# Tuning a nanobody against a HEPN domain-containing protein

The target is a HEPN domain-containing protein: MVDSSRYEDWLKMAQKDLRGAKILFEAAGTEELVAFHCQQAVEKYLKAFLIKETGMLHGGHYLMGLLKKCYKINPDFEKFTNHIAYLNSFYIETRYPSSEGLVVEEEDAKKCIEYASEVLAYIF

Starting nanobody, numbered sequentially along its chain: QVQLQESGGGLVQAGGSLRLSCAASGSTRFIDIMGWYRQAPGKEREFVAGITRGGNTDYADSVKGRFTISRDNDTVYLQMNSLKPEDTAVYYCAATDIPTNPSTGEYYYWGQGTQVTVSS

This is the structural model for those sequences.
């Protein structure tokens, strides 16, 4: 039986990442950090679901892989495929500097927040 | 930074109605839940009603069927019907930027409160 405080701890950490992203968004020049924290929020959220349903922490940072595990248990999770794909599209930019001129724009950061918020709003 | 401004409190006879309003201003684009708490003299603050951005509502058992929460953008309303003396309290508007259940959420933004007094 899964210890509910463990999965709930992961949910609380996910919520902190999302709230942090929302706060950072109000400051100029934070777009990559906003997107990064949205990715972290969703990763922790998906791991919390998997802990609750399977009793095990599922490792890794590959969001689509985590999502696939979730919808094998609950097919309703398939509705987040586009959310997860979008968030994952910024993986490099949010973690490493790039000399190629690729940046996270304000509108991209906003959409990351909206998508992460929609995912975390699904109560399990 | 979010600021909440309540209005609509006052004195009403038992059985009467009041409508509270709360307008949010400031960094409101990512507020997920708005709601109402109340505190009667000598009692702890308690949840009354909450509504998510998506329109999901939650109510304290003591007010179900009598109170209705609604939301228009960053303004939340509480329609209070069939008021009883035990509804007398200071009513606080509250908001959070965390998508969770309204009754169990951690609310980070609070209004100054508006007095509701229900006389017999």
């Amino acid at each position: 039986m899964v210890d509910s405080s463990r999965y709930e701890d992961w949910l609380k950490m996910a919520q902190k990442d999302l709230r942090g992203a929302k706060i950072l968004f109000e400051a100029a020049g934070t777009e990559e950090l906003v997107a990064f924290h949205c990715q972290q929020a969703v990763e922790k959220y998906l791991k919390a679901f998997l802990i609750k349903e399977t009793g095990m922490l599922h490792g890794g940072h590959y969001l689509m892989g985590l999502l696939k595990k979730c919808y094998k248990i609950n097919p309703d999770f398939e509705k987040f495929t586009n959310h997860i794909a979008y968030l994952n599209s910024f993986y490099i930019e949010t973690r490493y500097p790039s000399s190629e001129g690729l940046v996270v724009e304000e509108e991209d950061a906003k959409k990351c927040i909206e998508y992460a918020s929609e995912v975390l709003a699904y109560i399990f | 930074q979010v600021q909440l401004q309540e209005s609509g409190g006052g004195l009403v006879q038992a059985g009467g109605s009041l409508r509270l309003s709360c307008a949010a201003s400031g960094s409101t684009r990512f507020i997920d839940i708005m709601g109402w708490y109340r505190q009667a003299p000598g009692k702890e603050r308690e949840f009354v009603a909450g509504i998510t951005r998506g329109g999901n509502t939650d109510y304290a058992d003591s007010v179900k069927g009598r109170f209705t929460i609604s939301r228009d953008n960053d303004t939340v309303y509480l329609q209070m019907n069939s008021l009883k003396p035990e509804d007398t309290a200071v009513y606080y508007c509250a908001a959070t930027d965390i998508p969770t259940n309204p009754s169990t959420g951690e609310y980070y933004y609070w209004g100054q409160g508006t007095q509701v007094t229900v006389s017999s």

Every structure and binding effect here is predicted by computer, and none is measured.

## Trial 1

Q: The binder's P99, in CDR3, rests against target L18, L120 and A121. Is P to L at position 99 predicted to be beneficial, detrimental or neutral?

A: Strongly detrimental, so the starting design remains the parent, the best design so far. No reliable binding pose emerges. Leucine is also nonpolar, so proline's compact shape or backbone rigidity probably matters.

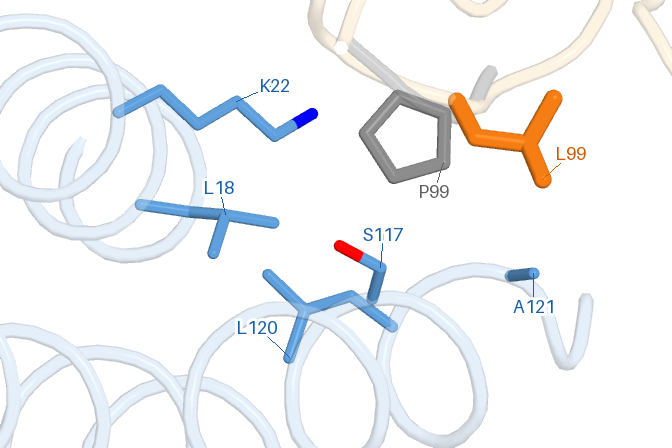
P to L at position 99, with the old side chain gray, the new one orange and target L18, K22, S117, L120 and A121 blue. Throughout, dashed lines are the polar contacts of just the one model drawn; the discussion ignores those that don't recur across predictions.

## Trial 2

Q: Binder D97 packs and forms a salt bridge with target R19, and has a backbone hydrogen bond to K22. Pair D to Q at position 97 with P to V at position 99, beside target L18, L120 and A121. Where is this variant predicted to land relative to the parent?

A: Far below it, with no dependable pose. Losing the negative charge, the proline ring or both could be responsible.

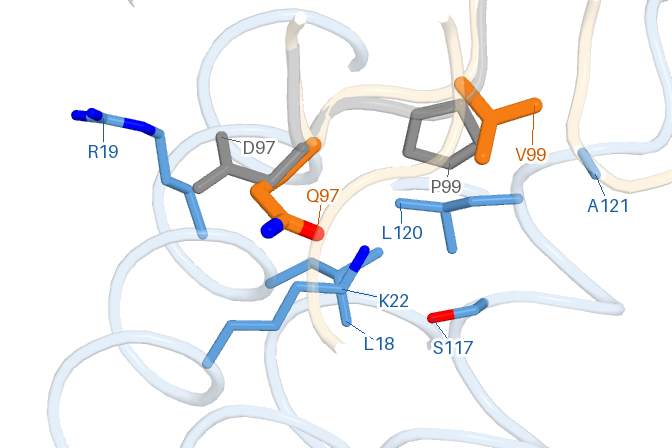
D to Q at position 97 and P to V at position 99, overlaid on the parent's pose near target L18, R19, K22 and L120.

## Trial 3

Q: In CDR1, binder F30 lies against target K22, F25 and I113, with a backbone hydrogen bond to K22. Does F to V at position 30 give the target a stronger predicted partner?

A: No, a much weaker one, whose placement is uncertain. Valine is probably too short to span that patch.

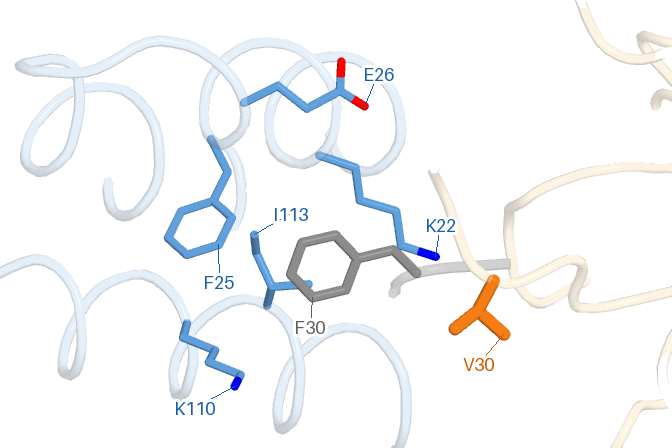
F to V at position 30, with target K22, F25 and I113.

## Trial 4

Q: Binder Y109, in CDR3, hydrogen-bonds to target R19. With Y to G at position 109, is predicted binding better, worse or the same?

A: Far worse, and no convincing complex appears. Glycine removes the whole side chain and loosens the backbone, either of which could undermine the hold on R19.

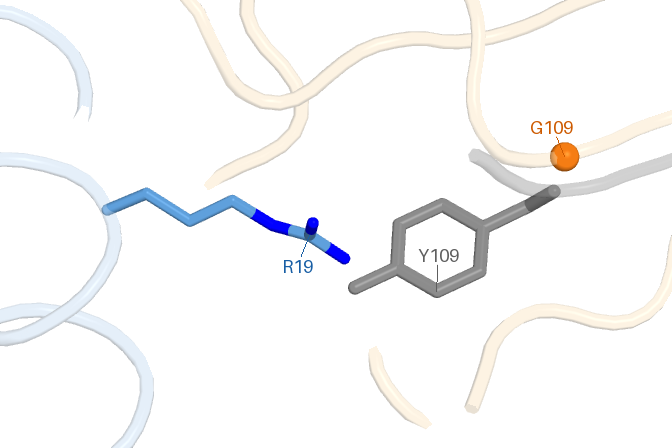
Y to G at position 109, with target R19.

## Trial 5

Q: Y to L at position 109 replaces the same hydrogen-bond partner of target R19. Which label fits the prediction: beneficial, detrimental or neutral?

A: Detrimental, by a wide margin, with the pose unresolved. Leucine supplies bulk yet fares poorly like glycine, suggesting that tyrosine's hydroxyl, its ring or both are needed.

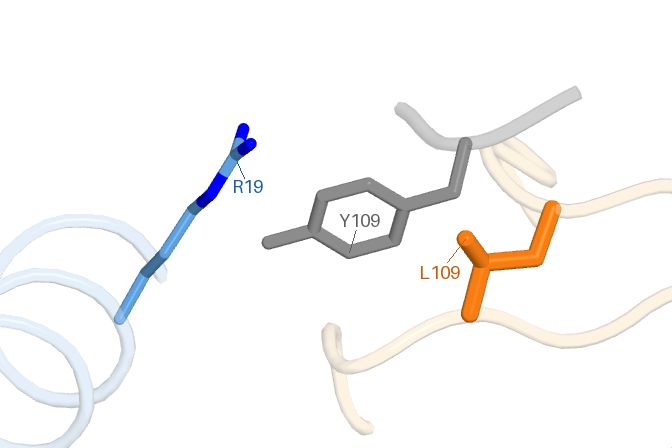
Y to L at position 109, with target R19.

## Trial 6

Q: F to M at position 30 puts a flexible chain in place of the binder ring touching target K22, F25 and I113. Where does the prediction put it relative to the parent?

A: Far below it, without a trustworthy pose. Methionine is hydrophobic and longer than valine, so the missing ingredient may be a broad, rigid face.

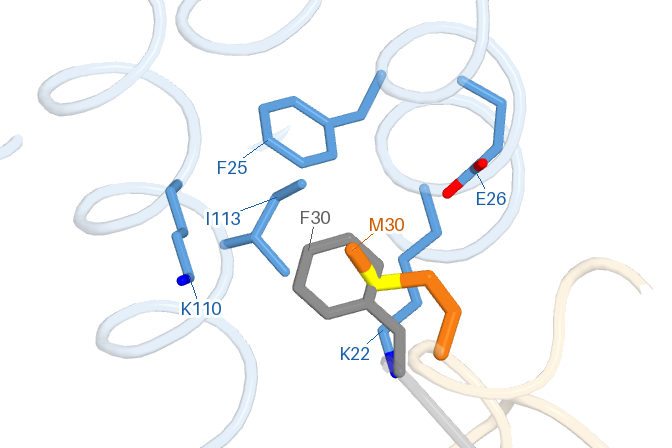
F to M at position 30, with target K22, F25 and I113.

## Trial 7

Q: Binder T100, in CDR3, only grazes target Q15 and I123. Is T to I at position 100 expected to make a stronger partner?

A: No, a weaker one, and it has no clear pose. Such faint original contacts do not explain the loss; an effect on loop shape is possible.

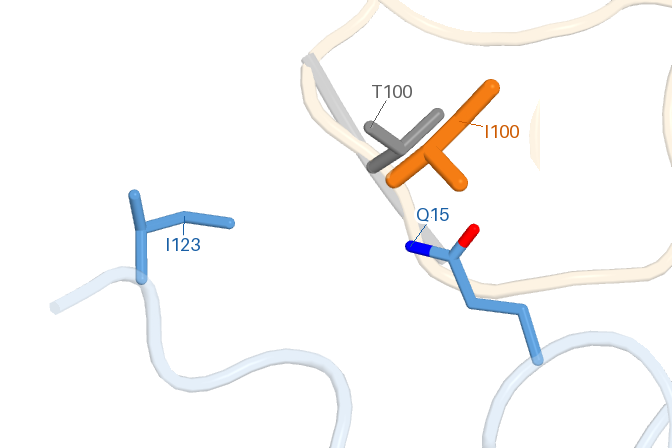
T to I at position 100, with target Q15 and I123.

## Trial 8

Q: Binder N56, in CDR2, has no consistent target contact, while Y108, in CDR3, leans on target R19. With N to R at position 56 and Y to F at position 108, is modelled binding better, worse or the same?

A: Better, and both swaps enter the parent. R56 brushes target A121 and I123, while F108 still leans on R19, so the hydroxyl seems dispensable. Because the swaps arrive together, neither can claim the gain.

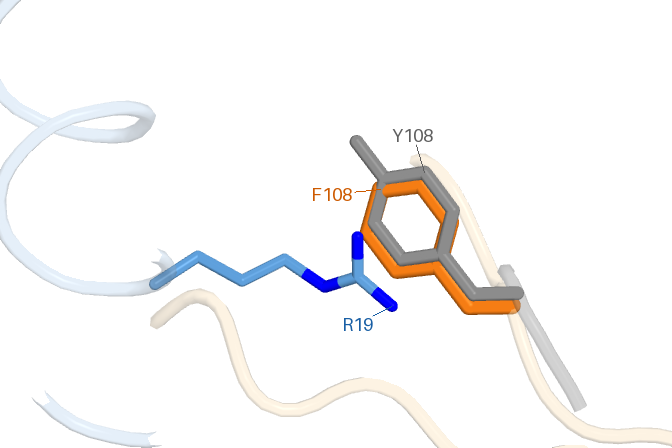
Y to F at position 108, with target R19.

## Trial 9

Q: In the binder's CDR3, N101 sits against target I123 and F108 against target R19. Is N to D at position 101 plus F to L at position 108 predicted to be beneficial, detrimental or neutral?

A: Heavily detrimental, leaving no credible pose. A charge beside nonpolar I123 could be costly, as could losing the ring against R19, but this trial cannot separate them.

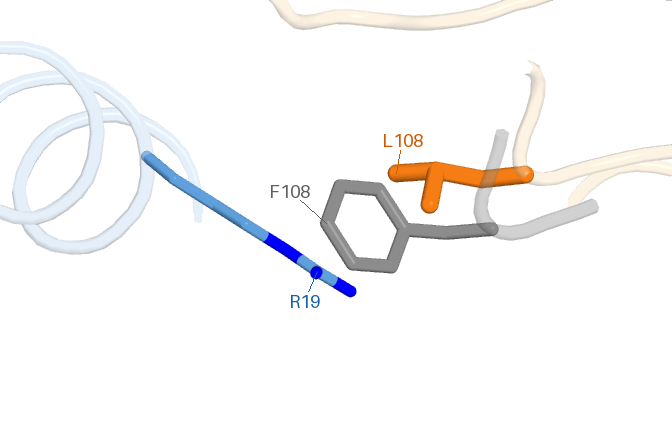
F to L at position 108, with target R19.

## Trial 10

Q: Binder R29, in CDR1, rests on target F25. Where does R to W at position 29 land in predicted binding relative to the parent?

A: Below it, so R29 stays. W29 touches target F25, K110 and I113, while target E26 gains a hydrogen bond from binder S27 and packing from F30. However, F30 loses target I113, and Y109 loses its hydrogen bond to target R19. The large ring may shift the binder, trading valuable contacts for poorer ones.

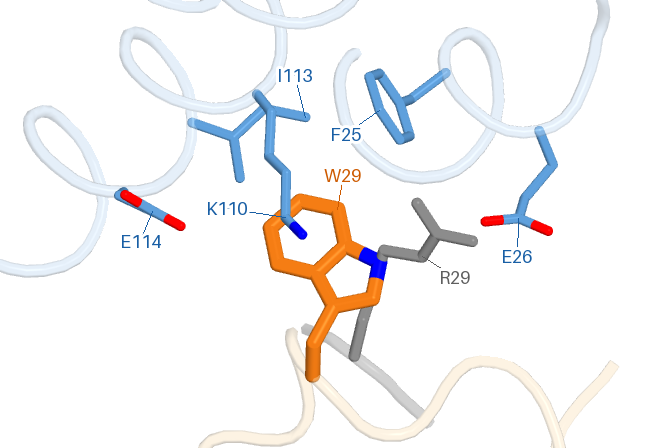
R to W at position 29, with target F25, E26, K110 and I113.

## Trial 11

Q: F to Y at position 30 adds a hydroxyl to the binder ring that meets target K22, F25 and I113. Does the target get a stronger predicted partner?

A: No, a far weaker one that cannot be placed reliably. An aromatic ring is apparently not sufficient. The hydroxyl at its tip may crowd the patch or lack a hydrogen-bond partner.

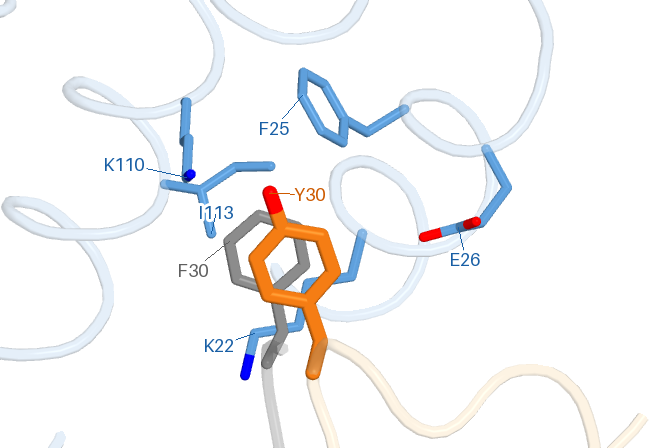
F to Y at position 30, with target K22, F25 and I113.

## Trial 12

Q: P to V at position 99 now comes alone, changing the binder's contact with target L18, L120 and A121. Is computed binding better, worse or the same?

A: Much worse, with no settled pose. Valine does harm even with D97 intact. Together with the leucine result, this suggests that proline holds CDR3 in a shape that fits the target.

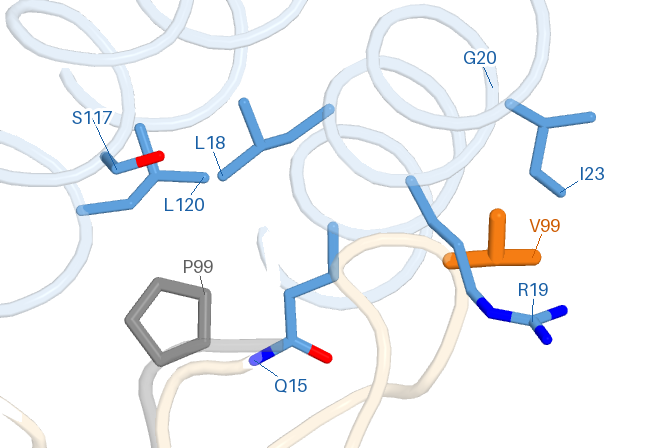
P to V at position 99, overlaid on the parent's pose near target Q15, L18, R19 and L120.

## Trial 13

Q: F to I at position 108 exchanges the binder ring on target R19 for a branched chain. Is the predicted effect beneficial, detrimental or neutral?

A: Severely detrimental, and the complex is poorly defined. Arginine's flat, charged end often favors aromatic faces, which may be why tyrosine and phenylalanine serve here and isoleucine does not.

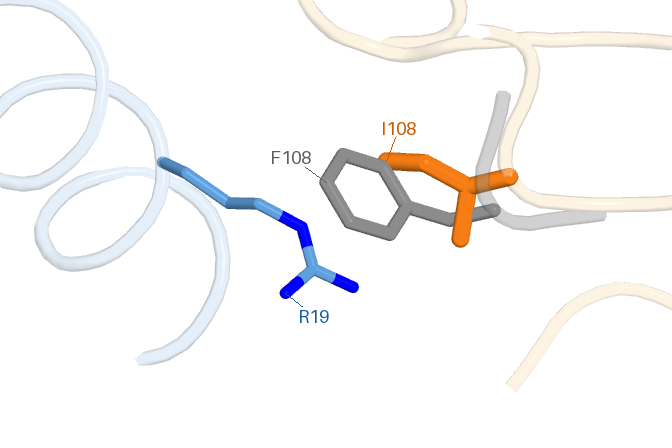
F to I at position 108, with target R19.

## Trial 14

Q: Binder D97 has packing and a salt bridge with target R19, plus a backbone hydrogen bond to K22. Where is D to E at position 97 predicted to land relative to the parent?

A: Above it, so E97 is carried forward. It keeps those contacts and adds packing against K22, although binder D32 loses its salt bridge to that lysine. Glutamate's extra carbon probably improves the fit while preserving the charge that R19 pairs with.

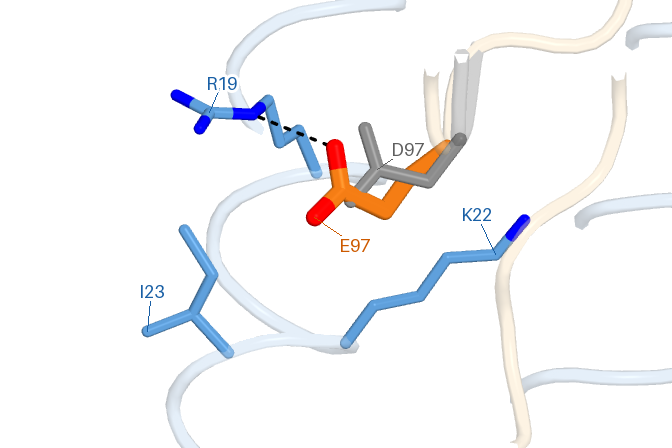
D to E at position 97, with target R19, K22 and I23.

## Trial 15

Q: In this parent, binder N101 makes only glancing contact with target I123. Does N to I at position 101 yield a stronger modelled partner?

A: No, a much weaker one, lacking a reliable pose. That light contact offers little explanation. Asparagine may support a turn in the loop that branched isoleucine resists.

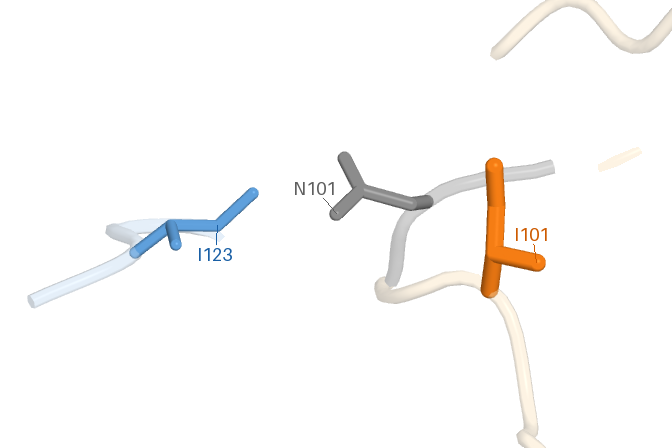
N to I at position 101, with target I123.

## Trial 16

Q: Binder F30 still touches target K22, F25 and I113, with its backbone hydrogen bond to K22. Does F to W at position 30 make predicted binding better, worse or the same?

A: Better, and W30 joins the parent. It covers the same residues, reaches target K110 and E114, and hydrogen-bonds to E26 in place of K22. Tryptophan likely succeeds by widening the flat face, with its polar group on the ring's edge, whereas tyrosine's projects from the tip.

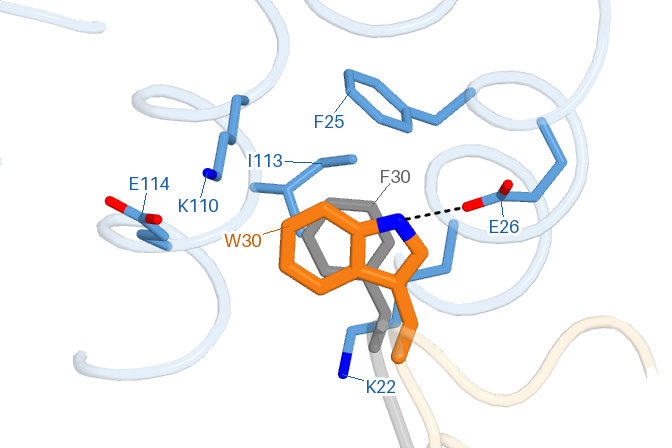
F to W at position 30, with target K22, F25, E26, K110, I113 and E114.

## Trial 17

Q: Binder E97 forms a salt bridge with target R19 and contacts K22, while F108 lies against R19. Is E to P at position 97 plus F to W at position 108 predicted to be beneficial, detrimental or neutral?

A: Sharply detrimental, with no convincing pose, so the parent stands. Proline removes the charge and constrains the backbone, while tryptophan may crowd R19. Either could be to blame.

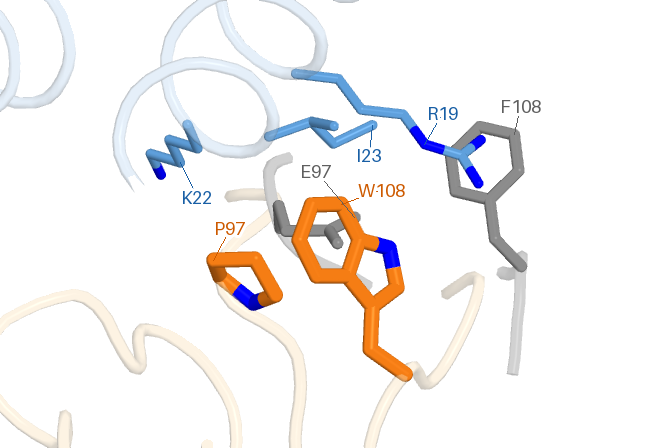
E to P at position 97 and F to W at position 108, with target R19, K22 and I23.

## What this target wants

The best design comes from trial 16: QVQLQESGGGLVQAGGSLRLSCAASGSTRWIDIMGWYRQAPGKEREFVAGITRGGRTDYADSVKGRFTISRDNDTVYLQMNSLKPEDTAVYYCAATEIPTNPSTGEYFYWGQGTQVTVSS

It carries F to W at position 30, N to R at position 56, D to E at position 97 and Y to F at position 108. Its predicted binding is far better than the starting design's, with moderate confidence in the modelled interface.

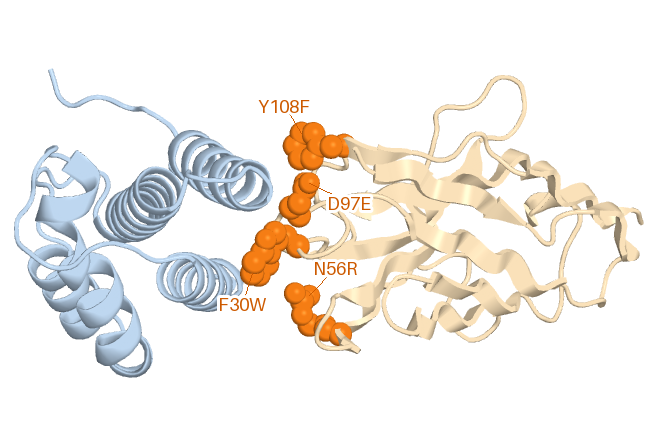
The final complex, with the target pale blue, the binder pale orange and the changed side chains as orange spheres.

The predictions favor a broad aromatic side chain at binder position 30, lying across the target's helical surface around K22, F25 and I113. Tryptophan does best of those tried, followed by phenylalanine. Next door, they prefer R29, which ends up on target F25 and salt-bridged to E26, over tryptophan.

Around target R19, they favor an acid at binder position 97, preferably glutamate, a phenylalanine or tyrosine ring at 108, and a hydrogen-bonding tyrosine at 109. Proline at 99 suits the mostly nonpolar patch of target L18, S117, L120 and A121. The separate value of binder R56 remains unknown.

The predictions argue against valine, methionine or tyrosine at 30, leucine or valine at 99, and removing the rings at 108 or 109. They also disfavor isoleucine at 100 or 101, a reminder that a loop residue with little target contact is not necessarily free to change.